# Editing a minibinder against a putative ABC-type ATPase

Let's begin on the surface our binder covers: a set of largely hydrophobic beta strands, flanked by helices and dotted with acidic side chains. It belongs to a putative ABC-type ATPase from Rhizobiaceae. Our 64-residue minibinder pairs its N-terminal strand with the target's strands and rests two helices alongside.

Here is the target: MVLAGPNGAGKSSLYRTIRFAGEFVNADDIARGLRPDRPDDAAIEAGKIALERLDALVAAHDDFVYETTLSSHQSIRLLRAARDAGYAVLLVFVALQSADLHVLRVRQRVLQGGHSIPEAAIRRRYDKTFDQLQRAIPFCTAAEIYDNSGEDGPRHVASVGEGSVAVLHASENAFDLRIEACLRGAGCLFPV

And here is the starting binder: MIIFFRKASPEEFRKIRKALYEALEEQGKSPADLSPAQFLQLFVKMFKNKGEDPEEVLKELLKQ

A model of the two together, with the target as the first chain:
């Protein structure tokens, strides 16, 4: 899964909030530490290190933040393990309305010093992102879903609590319909 | 992004989340009026400082 993170001032505020919530784990940061000039070459090793750290945090009963694209089966296993260990799990999902927008945002991020991702991989993962969201929802205590396609910052689309949709700001656009389909496919209950 | 809270029970999480949504409604607001960063800041504050009034925290956040 590819998540286009908030750009600009929202990211620095979010980062401060994340550090206050507990330890921050991000496989992309680990990959850059392993191979600063070619972090993509360290992606598998970085993923393994991140999962080992996350398992240790669950075993220690510590609060933590995991930034992830939800692209691996191990992420779903982690969610199940944390739920079974008594964690409250909040998912904050941010995506763009199209794969084209994700390609543009990654290109812009590379120009600003971020890591590169092949365009074909971004496009293949876009649909996978929604499949993974659907699989993740049942393991989360709550989820907040955002569309970050506009220039005015993230737009709230849905709030989910324990298998029930509390808020859905659905429109007829394809993104909002796709989110609704994911929530229905995850078995969420909707208000009448 | 996934936030894992173990030092608060799922029941405490639900109560805080409900209180935050009710405070938003009392201000004539909805979750749509908060960025992800604002929502997380408010939520983490309520978990870490359990004596705080959600309405007061929300008013301070929205001034910003």
């Amino acid at each position: 899964m590819v998540l286009a993170g908030p750009n600009g001032a929202g990211k620095s505020s979010l980062y401060r909030t994340i550090r206050f919530a507990g330890e921050f784990v991000n496989a992309d940061d680990i990959a850059r530490g392993l191979r600063p000039d070619r972090p993509d070459d360290a992606a598998i090793e970085a993923g393994k290190i991140a999962l080992e750290r996350l398992d240790a945090l669950v075993a220690a009963h510590d609060d933590f933040v995991y930034e992830t694209t939800l692209s691996s089966h191990q992420s779903i296993r982690l969610l199940r393990a944390a739920r079974d260990a008594g964690y409250a799990v909040l998912l904050v999902f941010v995506a763009l309305q199209s794969a084209d927008l994700h390609v543009l945002r990654v290109r812009q991020r590379v120009l600003q010093g971020g890591h590169s991702i092949p365009e074909a991989a971004i496009r293949r993962r876009y649909d996978k992102t929604f499949d993974q969201l659907q699989r993740a929802i049942p393991f989360c205590t709550a989820a907040e879903i955002y569309d970050n396609s506009g220039e005015d910052g993230p737009r709230h689309v849905a709030s989910v609590g324990e298998g029930s949709v509390a808020v859905l700001h659905a429109s007829e656009n394809a993104f909002d319909l796709r989110i609704e389909a994911c929530l229905r496919g995850a078995g969420c209950l909707f208000p009448v | 992004m996934i936030i894992f809270f173990r030092k608060a029970s799922p029941e405490e999480f639900r109560k805080i989340r409900k209180a935050l949504y009710e405070a938003l409604e009392e201000q004539g607001k909805s979750p749509a009026d908060l960025s992800p960063a604002q929502f997380l800041q408010l939520f983490v504050k309520m978990f870490k400082n359990k004596g705080e009034d959600p309405e007061e925290v929300l008013k301070e956040l929205l001034k910003q």

Every structure and binding outcome here is computed, not measured. We compare each mutant with the parent sequence, meaning the best design so far. Edits always name binder residues.

## 1. F4K+F5W+R14Y

Binder F4 sits in a hydrophobic pocket lined by target F64, L78, L79, A82, Y87 and V89. Binder F5 pairs with target A88, and binder R14 forms a salt bridge to target E162. The predicted verdict: a greatly impaired binder. No reliable pose emerges. Burying lysine's charge is a likely cost, though the edits cannot be separated.

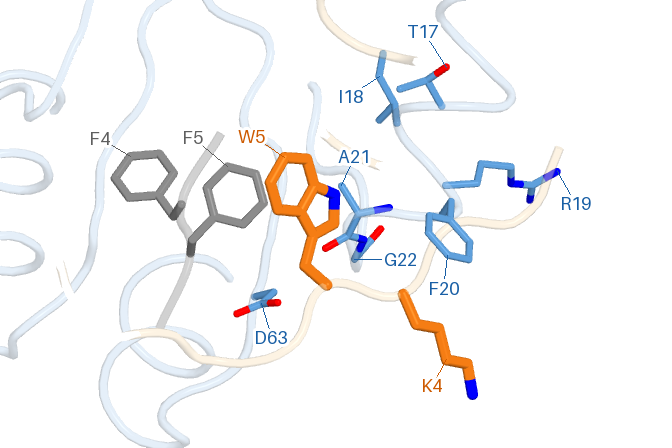
F4K+F5W laid onto the parent's pose, with old side chains gray, new ones orange and target residues, including I18, F20 and D63, blue. Here and below, any dashes link polar atoms that lie close in one sampled model; only those that persist from model to model count as bonds in the text.

## 2. I2T+F5L

On the binder's strand, I2 touches target T68, L79 and L91, while F5 lies against target A88. These edits are predicted to hinder binding severely. The model cannot place the mutant with confidence; perhaps smaller side chains, one of them polar, offer too little hydrophobic surface.

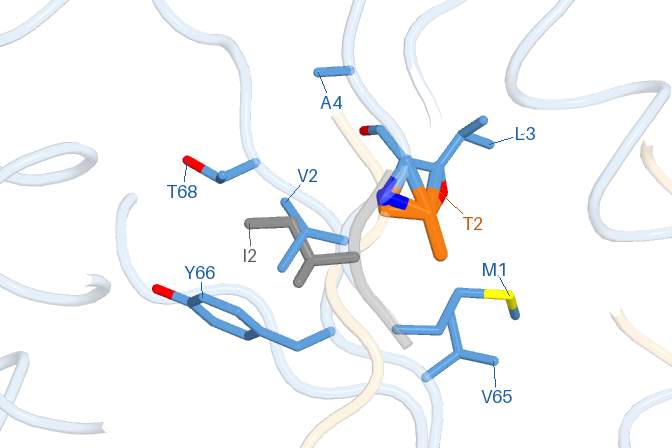
I2T near target V65, Y66 and T68.

## 3. Y21R+F39K

Now the binder's helices. Y21, in the first, hydrogen-bonds to target E144 and S159; F39, in the second, leans on that same glutamate. By the model's reckoning, this mutant binds far more weakly than the parent sequence. Its pose is uncertain. Positive charges near a glutamate may not repay the loss of the aromatic rings.

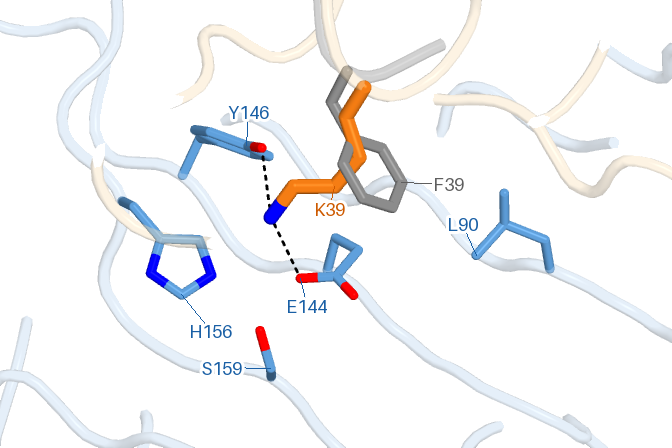
F39K near target L90, E144 and Y146.

## 4. P10E+R14K

In the binder's first helix, P10 grazes target G86, Y87 and A88, and R14 reaches target E162. The change decreases predicted affinity. Lysine keeps the charge but has less reach than arginine, which might matter, although we have no trustworthy contacts to explain the result.

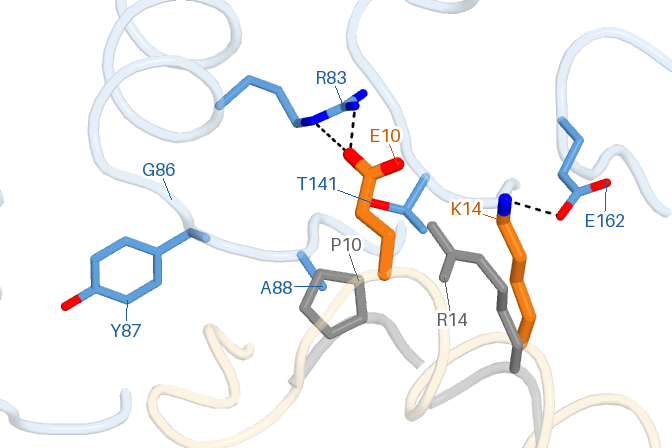
P10E+R14K near target G86, Y87, A88 and E162.

## 5. F4W+F5Y+F39G

These edits replace the binder's phenylalanines in the pocket, beside target A88 and against target E144. The computed verdict: a much poorer binder. The pose is unresolved. Tryptophan may crowd the pocket, and glycine may loosen the second helix.

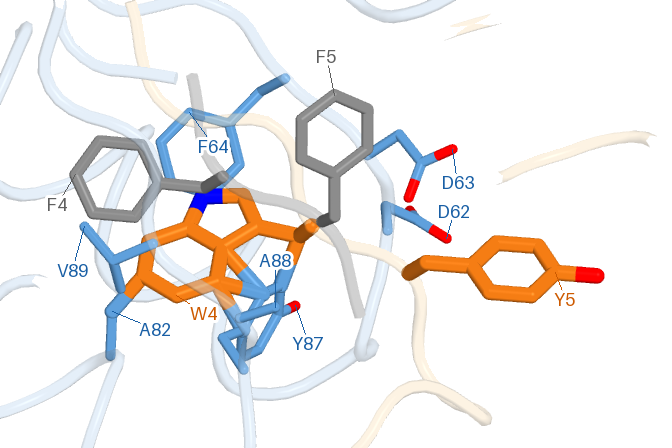
F4W+F5Y near target F64, A82, Y87 and A88.

## 6. F4D+P36A

Binder F4 fills the pocket, and binder P36 starts the second helix against target Y146 and P154. In the prediction, this pair greatly hinders binding. No dependable pose is found. I suspect the aspartate, since a carboxylate is costly to take out of water, but P36A could contribute.

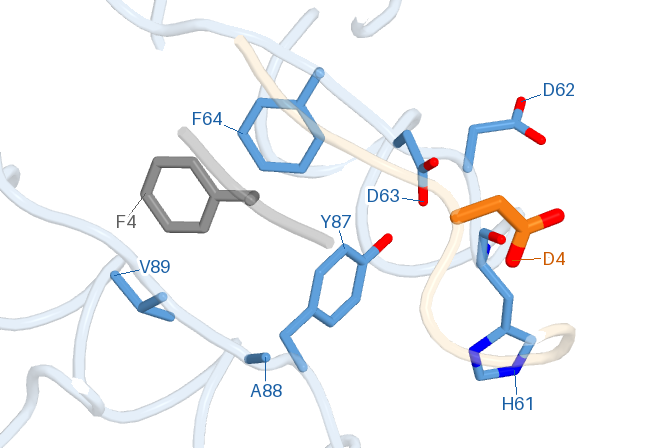
F4D laid onto the parent's pose, near target F64, Y87 and V89.

## 7. A32K+K48R

Binder A32, in a loop, touches target H169. Binder K48, in the second helix, lies across target F20 and A21 and forms a salt bridge to target D63. The model reckons this mutant a weaker binder than the parent sequence. Its placement is doubtful, so the cause stays open; either larger side chain might fit less comfortably.

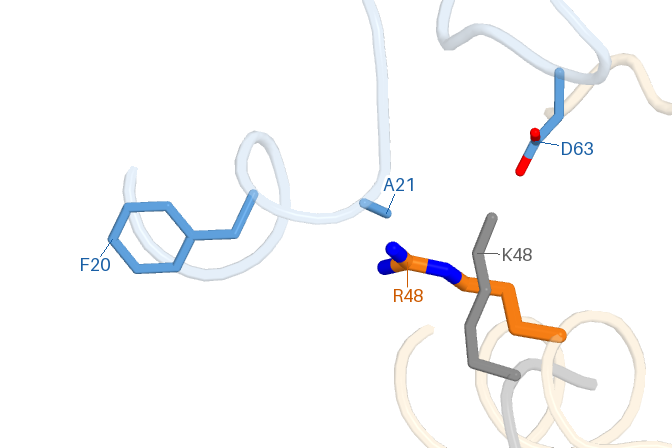
K48R near target F20, A21 and D63.

## 8. I3R+F4R+A32F

In the binder, I3 rests on target V65 and L90, F4 occupies the pocket, and A32 meets target H169. Together the edits sharply decrease modelled affinity. No convincing pose remains. Adjacent arginines probably suit this nonpolar surface poorly.

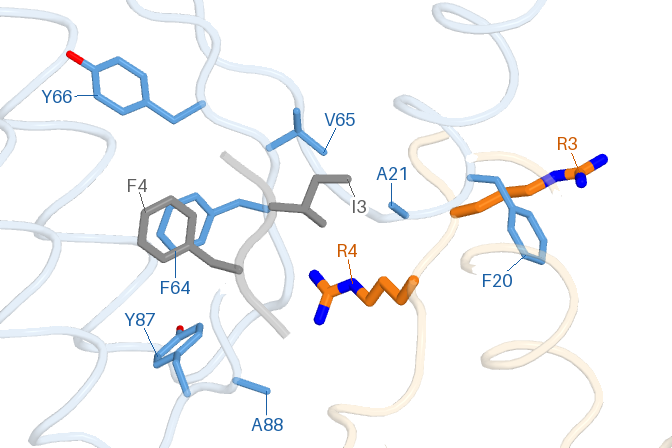
I3R+F4R laid onto the parent's pose, near target F64, V65 and Y87.

## 9. F4Y+F13W+S35H

Besides the pocket residue F4, we edit binder F13, which reaches from the first helix to target A88, L90, T141 and A142, and binder S35, a loop residue brushing target Y146. The predicted verdict: an impaired binder.

Binder W13 keeps the old ring's partners, and H35 finds target P154. But binder Y4 leaves the pocket, touching target A21 and pairing with the backbone of target L90. The strand seems to slip, perhaps because the pocket disfavors a hydroxyl.

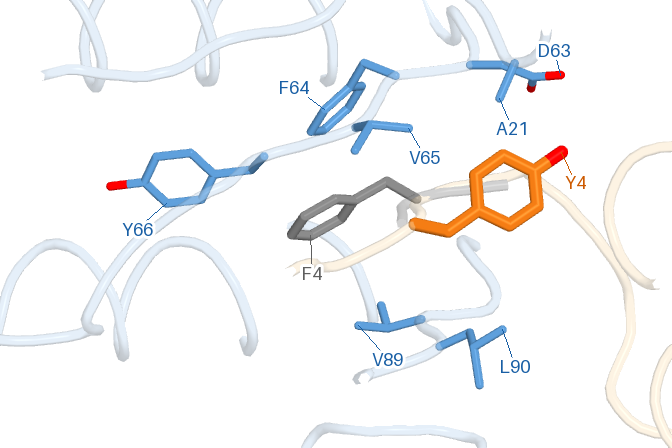
F4Y near target A21, F64 and L90.

## 10. F4Y+F13L

Tyrosine again replaces the binder's pocket residue, while leucine replaces its ring over target A88 and L90. This combination is expected to hinder binding badly, and it yields no reliable pose. The previous mutant shares F4Y and suffers less, suggesting that position 13 prefers a large aromatic, although S35H clouds the comparison.

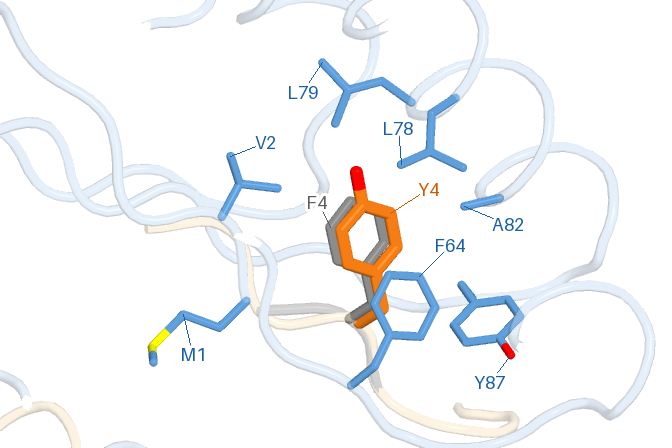
F4Y near target F64, L78, L79 and Y87.

## 11. M1I+F39H

Binder M1 touches target L14, I18 and V65 and pairs with target V92; binder F39 contacts target E144. By the model's reckoning, this mutant binds more weakly than the parent sequence, still our starting design.

Binder I1 adds a backbone hydrogen bond to target V2, and binder H39 hydrogen-bonds to target Y146, while binder P31 loses target H156. These contacts don't readily explain the decline.

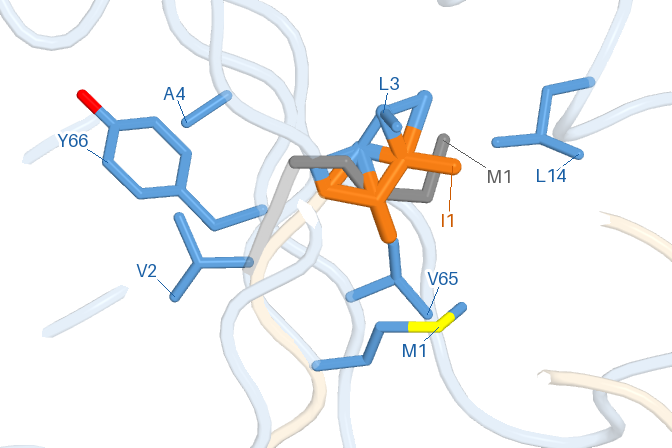
M1I near target V2, L3, L14 and V65.

## 12. F5Q+L40E

Binder F5 lies against target A88, and binder L40, in the second helix, skims target L14, T17, L90 and V92. The change greatly decreases predicted affinity. The model settles on no clear pose. Even a light contact may be a poor place for a charge when its surroundings are mostly hydrophobic, and losing the ring may add to the cost.

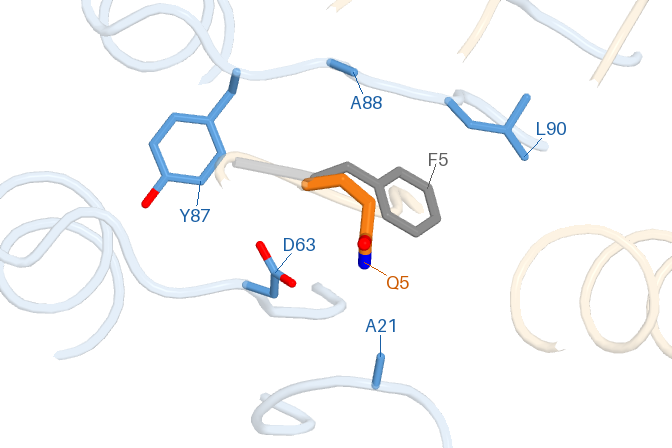
F5Q near target Y87, A88 and L90.

## 13. I3L+Y21F

Binder I3 touches target V65 and L90, and binder Y21 hydrogen-bonds to target E144 and S159. The predicted verdict: an improved binder. Both edits carry forward into the new parent sequence.

Binder L3 keeps the backbone bond to target L90 and now touches target F20, as does binder F5. Binder F21 gives up the hydrogen bonds but lies against target S159 and A166. Better nonpolar fit is a plausible reason, though neither edit can claim it alone.

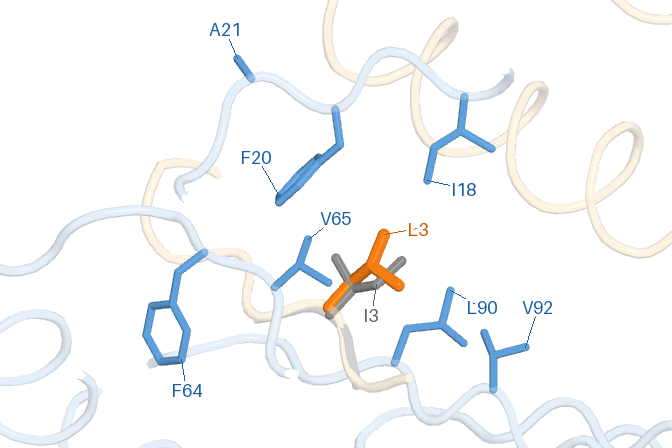
I3L near target F20, V65 and L90.

## 14. A32R+F43Y

In this parent sequence, binder A32 only brushes target H156, and binder F43, in the second helix, rests on target L90. The pair is predicted to be roughly binding-neutral, so neither edit is kept.

Binder R32 hydrogen-bonds to target H169, and binder Y43 to target E144. Meanwhile the binder's L3 and F5 lose target F20, so gains and losses may cancel.

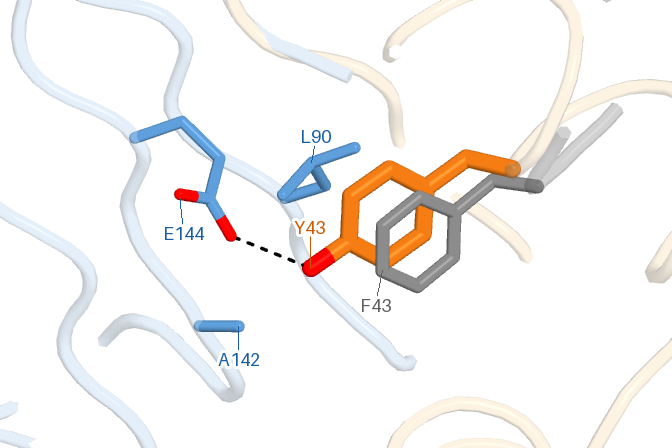
F43Y near target L90, A142 and E144.

## 15. R6F+P36M+F39L

Binder R6, at the strand's end, touches target Y87 and hydrogen-bonds with target H61, D63 and A85. Binder P36 contacts target L14, Y146 and P154, and binder F39 meets target E144. The model reckons this mutant a far stronger binder than the parent sequence, and all three edits are kept.

The pose shifts, with the strand sliding along by one residue. Binder F6 now pairs with target A88, binder F5 takes over the pocket, and binder M1 reaches target L70 and F93. In the second helix, M36 adds target V94, while L39 stays against target E144. The new register may bury the strand better, but we cannot assign that to one edit.

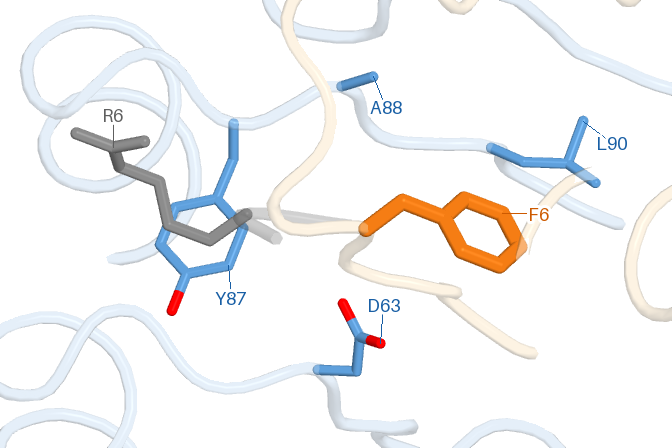
R6F near target D63, Y87, A88 and L90, with the old binder laid onto the new pose.

## What this target wants

The best design overall is I3L+R6F+Y21F+P36M+F39L, with a confidently modelled interface and far better predicted binding than the start.

Its sequence is: MILFFFKASPEEFRKIRKALFEALEEQGKSPADLSMAQLLQLFVKMFKNKGEDPEEVLKELLKQ

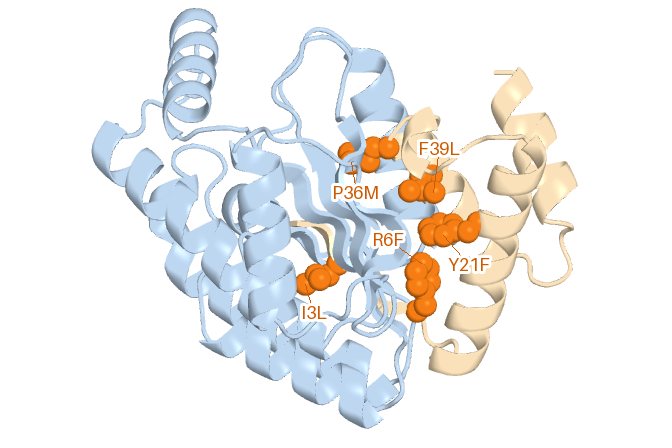
The final complex, with the target pale blue, the binder pale orange and side chains that differ from the start as orange spheres.

Above all, the predictions favor a hydrophobic strand at binder positions 1 to 6, its backbone paired with target F64, Y66 and T68 on one side and target A88, L90 and V92 on the other. They favor phenylalanine in the pocket around target L78 and Y87, supplied by binder position 4 or 5 according to the register.

On the binder's helices, they favor an aromatic at 13 and nonpolar side chains at 21, 36, 39 and 40, with binder R14 and K48 retained opposite target E162 and D63. They disfavor charges at binder positions 3, 4, 21, 39 and 40, and polar replacements along the strand, and they do not reliably reward extra hydrogen bonds. Since every mutant combines edits, each preference at a single position remains an inference.